Client: The target is the MIS12 homolog from Delphacidae: MDEQIRRKLTREEYELQFFGFTHTMFNNYVRNLTIQEIKNSVTTLKDNLKRKYSEEIPEEELNFLGDRLLDLYMNSSKVPSSNIEKVIEECISVPDHVLLVEDEAYQRNQFPGVEVDELDKQIQELKCQAVKAKYMEMRLMEELAIIDLTVDLGKKKVNELKKKALVIKQKDKRNKELVDKLEATISSDLV

The starting minibinder is: MKKEIAEEAKESFSDFLESLTDFVAELFEDFGLDGEDFREKVEGYFDEAMEKFDEFQEELTEI

Predicted structure:
């Protein structure tokens, strides 16, 4: 296995464990959202222009202007979107040494304030479970956005994707239950 | 009229960039990330985006 590929897989495993998603999944969602918001903004602008200028500009020219506005927004958004993706990658990234070594050392070197440790552990577990559920929601929203782009292609594809998403949800729920059982077993053994 | 349409399109594009940034920053906060840090890091890129918008808009109006 390529050393670079192994480091990338390990990084994404840490991101998934810590956040419940990777920077790649987050950026895919934001990219699809960006396209949708561009279309919504251009549609709103086109409707506003039709309302203000329908008597001065023929509807055919307004429709052509709308197509050009979409091109303008798409082209003007290319570099900012790429820069936003880089910022997202930086914000979600956790340096390897911080996650494995310094995060553990930092917690151990913190004052042993035992009066809230059990509540903090429960909060972290609940946060982790909530982030994993949010990850599934983001994946499903990404699939729905793709389906919206292909709605004219037919309802058959939509039904197949919904069935696949349900299978993935069931598998994730089972894996979550297994992970919870394994974590409980490990914690009991270590005590 | 073209000038007025161009200014309205530019304002709408600026609103789109702000709305997108707010949306991502809110997602950051939902996941326990620092949404204000995200806003600060992307703020500088908005000037570049508006400059590119002006460049492409001039190409469209010259055609």

Consultant: Everything I say about binding comes from computed structures, not measurements.

Client: Binder K52, in helix 2, grazes target S76. Would K52R make a stronger or weaker candidate?

Consultant: Neither; the prediction is equivalent. Arginine reaches target V79 but finds no charged partner, perhaps explaining the tie. The starting design remains the incumbent.

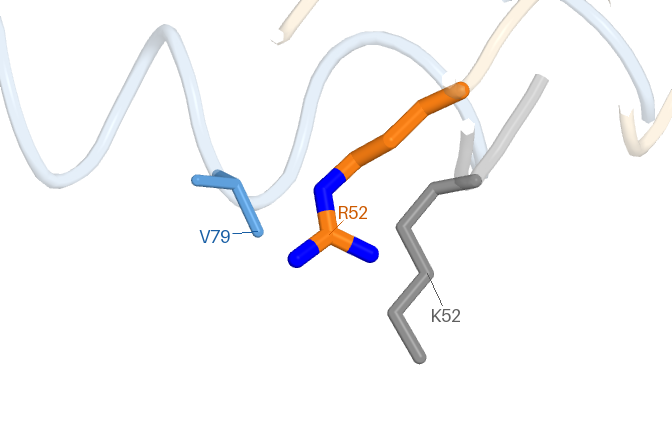
K52R beside target V79, with the old side chain gray, the new orange and target residues blue. Here and below, any dashes link polar atoms that lie close in one sampled model; a bond that most other predictions lack is treated as absent in the text.

Client: In helix 1, F13 contacts target Y73 and S76, and L27 meets target F26 and Y29. In helix 2, K41 touches target V87. With F13L, L27W and K41L, would the complex be more or less stable?

Consultant: Far less stable, the prediction says, so we drop them. No reliable arrangement emerges, leaving the cause unclear.

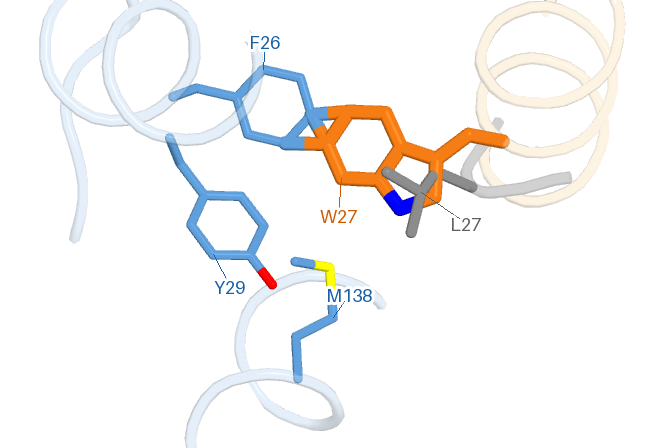
L27W with target F26, Y29 and M138.

Client: In helix 1, F16 lies against target E37 and I38, and F31 against target F21 and F26. Are F16Y and F31N together a help or a hindrance?

Consultant: A predicted hindrance; the incumbent stays. Y16 keeps its partners, but N31 loses target F26, and packing thins elsewhere despite a new salt bridge. Small, polar asparagine may suit that aromatic patch poorly, though neither change is isolated.

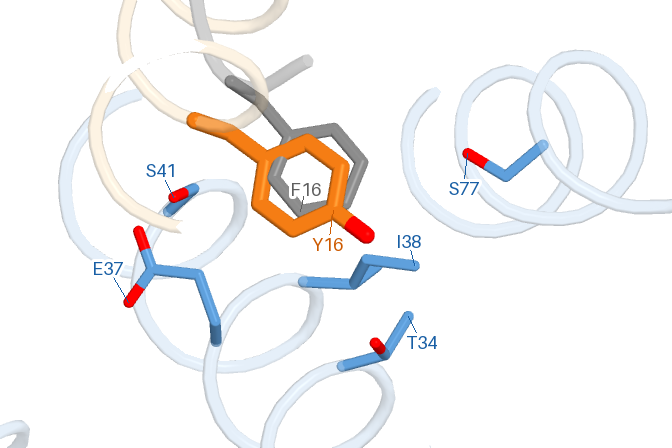
F16Y with target E37, I38 and S41.

Client: Also in helix 1, V24 touches target V30 and I88, and F28 touches target F26, I88 and C91. Predict the outcome of V24I with F28L.

Consultant: Complex formation is predicted to be favoured, making this the incumbent. I24 keeps its partners, L28 retains only target F26, and binder F38 gains target C91. Redistributing bulk may let these hydrophobic surfaces fit better.

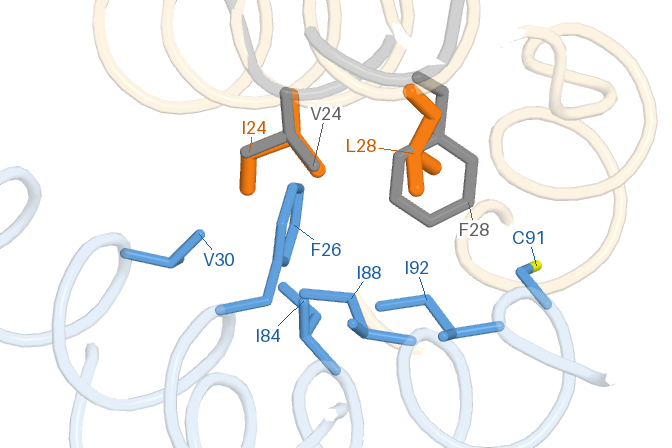
V24I and F28L with target F26, V30, I88 and C91.

Client: L60, late in helix 2, touches target L72 and hydrogen-bonds to target R68 through backbone. Does L60M reduce binding?

Consultant: No, predicted binding holds, and we keep the incumbent. Methionine rests on both residues without that bond, apparently a comparable hydrophobic fit.

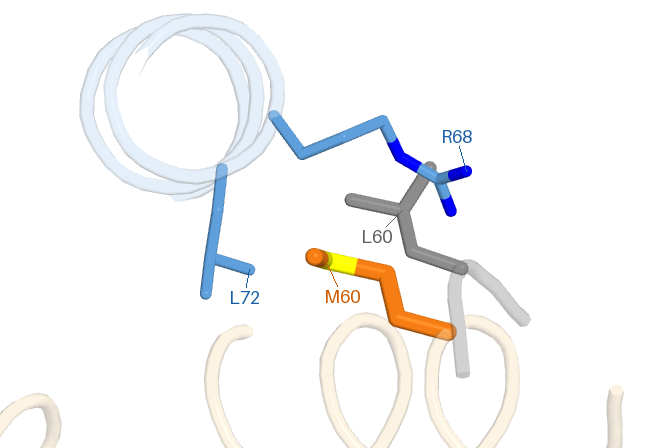
L60M with target R68 and L72.

Client: E8, in helix 1, touches target L45 and salt-bridges to target K52. Binder L33, in the loop, meets target F19 and I92. Is E8D with L33G affinity-enhancing, affinity-reducing or neutral?

Consultant: Strongly affinity-reducing in the prediction, with no dependable placement, so both are discarded. Glycine removes a hydrophobic side chain and could loosen the loop, but the changes' effects are inseparable.

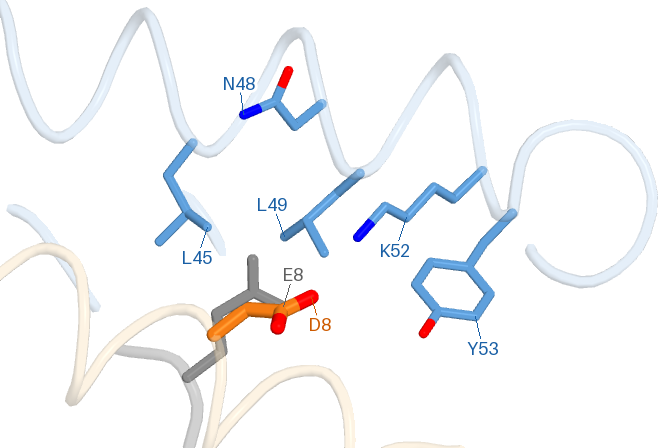
E8D with target L45, K52 and Y53.

Client: Would E8D with F16Q, replacing the ring against target E37 and I38, be stronger or weaker?

Consultant: Far weaker, by prediction; the incumbent stands. D8 loses the salt bridge, and Q16 trades its packing for a hydrogen bond to target S41. That probably compensates poorly for an aromatic ring.

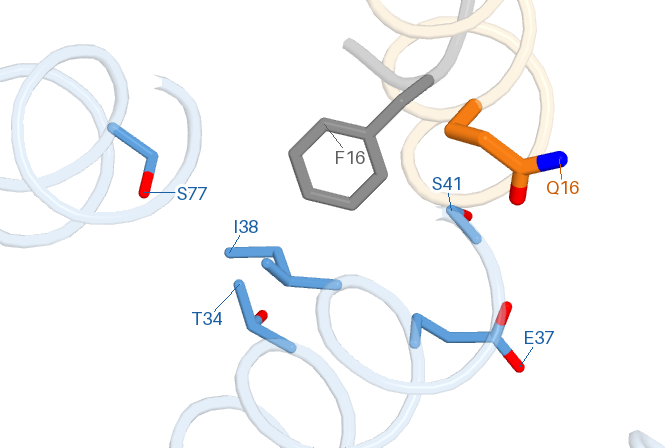
F16Q with target E37, I38 and S41.

Client: F23, in helix 1, rests on target Y29 and L33. Would F23K make the complex more or less stable?

Consultant: More stable, as modelled, and it becomes the incumbent. Lysine still lies along target L33 and adds a salt bridge to target E37. Its hydrocarbon stem and charged tip seem suited to this boundary between greasy and acidic surface.

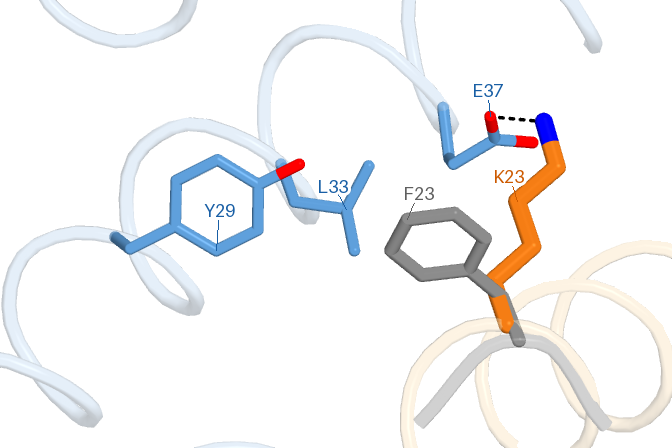
F23K with target Y29, L33 and E37.

Client: F31 now touches target F21 and K134; F56, in helix 2, touches target N75 and S76. Your verdict on F31Y with F56Y?

Consultant: Neither help nor hindrance is predicted, so neither is kept. Y31 loses target K134 while Y56 adds target L72. Retaining both rings may preserve much the same fit.

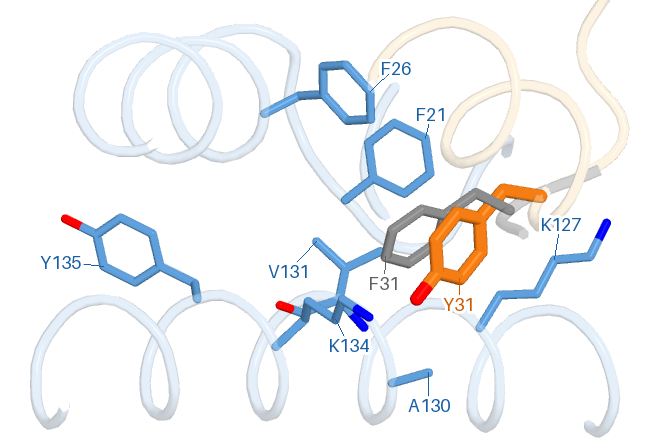
F31Y with target F21, F26 and K134.

Client: L28 touches target F26, and L60 target L72. What do you predict for L28K with L60A?

Consultant: Complex formation is predicted to be disfavoured; we keep both leucines. K28 only brushes target F26, and A60 has no lasting contact. Lost hydrophobic packing at either site could be responsible.

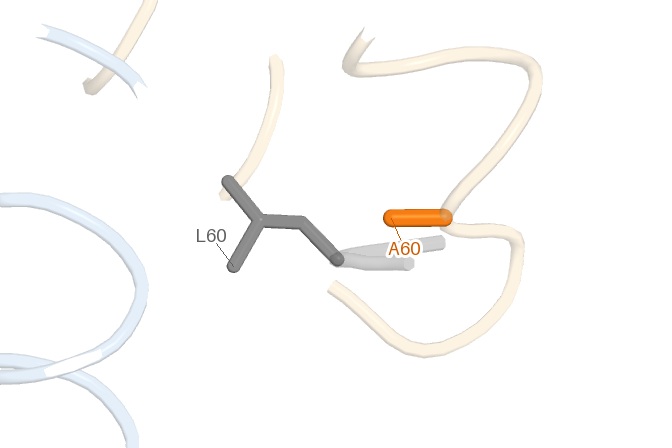
L60A, with the old binder overlaid on the new pose and no target residue near enough to draw.

Client: E8 pairs with target K52, L27 touches target F26, Y29 and K134, and F56 meets target N75 and S76. Do E8D, L27N and F56W reduce binding?

Consultant: Yes, predicted binding falls, and the incumbent stays. Yet D8 keeps the salt bridge, N27 hydrogen-bonds to target Y29 and K134, and W56 reaches target L65, L69 and L72. These contacts don't explain the decline.

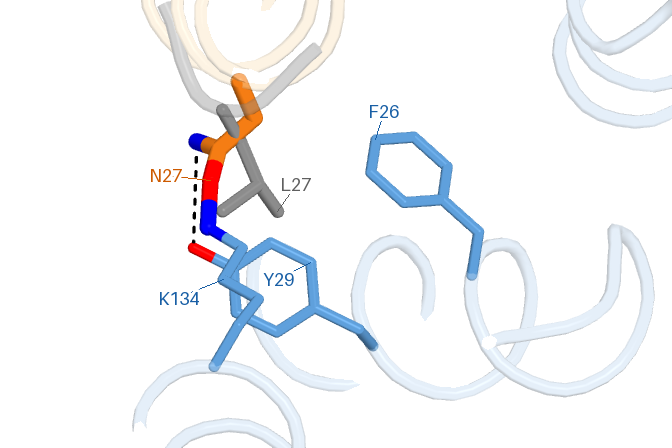
L27N with target F26, Y29 and K134.

Client: F13 lies against target Y73 and S76, while Q57 and L60, in helix 2, touch target L72. How would you classify F13Y, Q57Y and L60M together?

Consultant: Affinity-enhancing in the prediction, and all three enter the incumbent. Y13 keeps its packing and adds hydrogen bonds to target S77 and the backbone of S76 and S77. Y57 stays on target L72, and M60 adds target R68. The Y13 hydroxyl plausibly helps, but isn't tested alone.

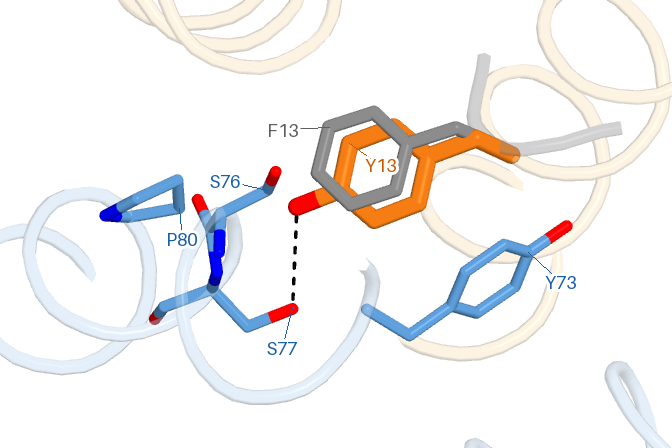
F13Y with target Y73, S76 and S77.

Client: S12, in helix 1, touches target L45 and hydrogen-bonds to target Y73. Y13 bonds to target S76 and S77, and I24 meets target V30 and I88. Would S12E, Y13M and I24M be stronger or weaker?

Consultant: Much weaker, the prediction suggests, so none is adopted. No trustworthy complex emerges. Losing the Y13 ring and hydroxyl is one possible cause.

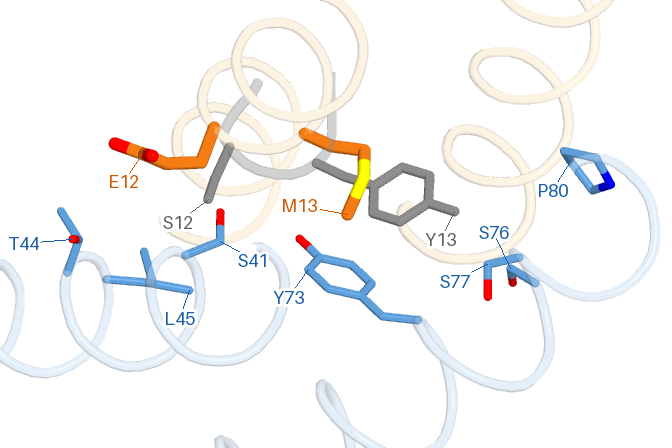
S12E and Y13M with target L45, Y73, S76 and S77.

Client: With S12D alone, at that site beside target L45 and Y73, is the complex more or less stable?

Consultant: About equally stable, as computed; serine stays. Aspartate keeps the packing and hydrogen bond, so a short acid appears tolerable.

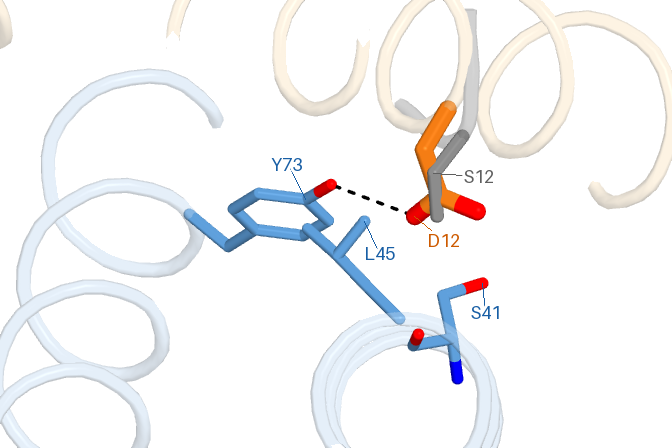
S12D with target S41, L45 and Y73.

Client: E8 contacts target L45 and K52, neighbouring A9 skims target L45, L69 and Y73, and F56 rests on target N75 and S76. Your verdict on E8D, A9V and F56E?

Consultant: A predicted help, giving a new incumbent. D8 keeps the salt bridge and hydrogen-bonds to target Y53. V9 settles against target L45 and L69, perhaps filling space alanine leaves, while E56 makes only glancing contact. E8D's earlier setbacks may therefore reflect its accompanying changes.

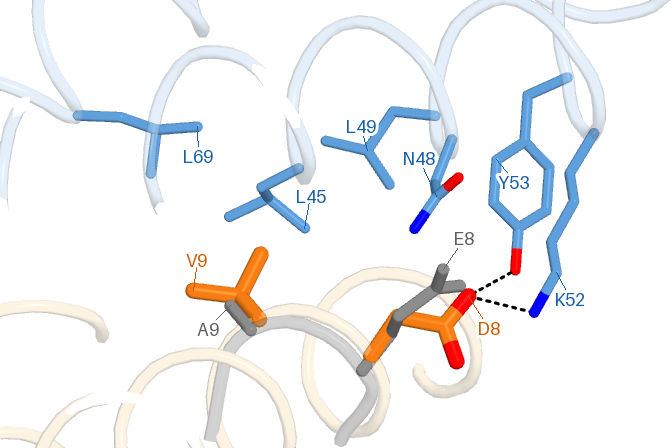
E8D and A9V with target L45, K52, Y53 and L69.

Client: Y13 engages target Y73, S76 and S77; L28 touches target F26; and F38, in helix 2, meets target I84, V87, I88 and C91. Predict the outcome of Y13R, L28I and F38D.

Consultant: Complex formation is predicted to be strongly disfavoured, so all are dropped. R13 merely grazes target Y73, while I28 and D38 hold no stable contact. Aspartate probably suits that hydrophobic patch badly, though all three positions lose packing.

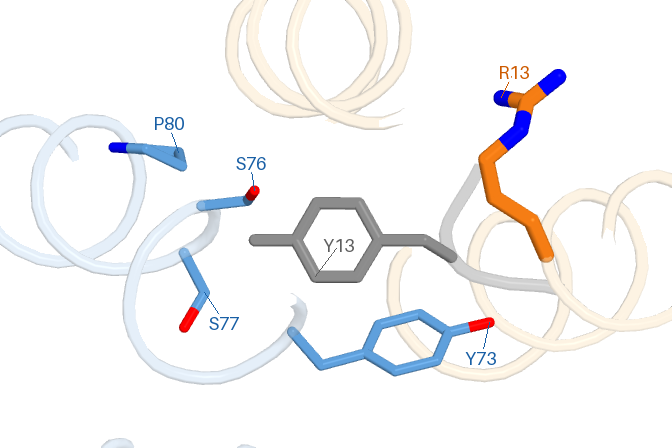
Y13R with target Y73, S76 and S77.

Client: Which design is best overall?

Consultant: The one carrying E8D, A9V, F13Y, F23K, V24I, F28L, F56E, Q57Y and L60M, predicted with a confident interface and far ahead of the start: MKKEIAEDVKESYSDFLESLTDKIAELLEDFGLDGEDFREKVEGYFDEAMEKFDEEYEEMTEI

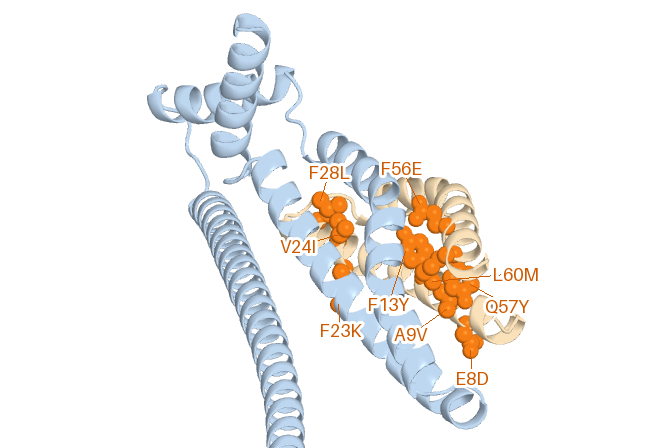
The final complex, with the target pale blue, the binder pale orange and changed side chains as orange spheres.

Client: What does this target want from a binder?

Consultant: The predictions favour hydrophobic packing from both helices. That means aromatics at binder positions 13, 16, 31 and 38, against target Y73, I38, F21 and I88 respectively, and aliphatic side chains at 9, 24, 27, 28, 33 and 60. Position 56 can do without its ring.

They also favour polar groups with matching partners: an acid at 8 for target K52, a short hydrogen-bonding residue at 12 for target Y73, tyrosine at 13 for target S77, and lysine at 23 for target E37.

Avoid stripping the rings from 13, 16, 31 or 38, or the packing from 27, 28, 33 or 60, even for new hydrogen bonds. Those warnings come from combined changes, so each position's share remains uncertain.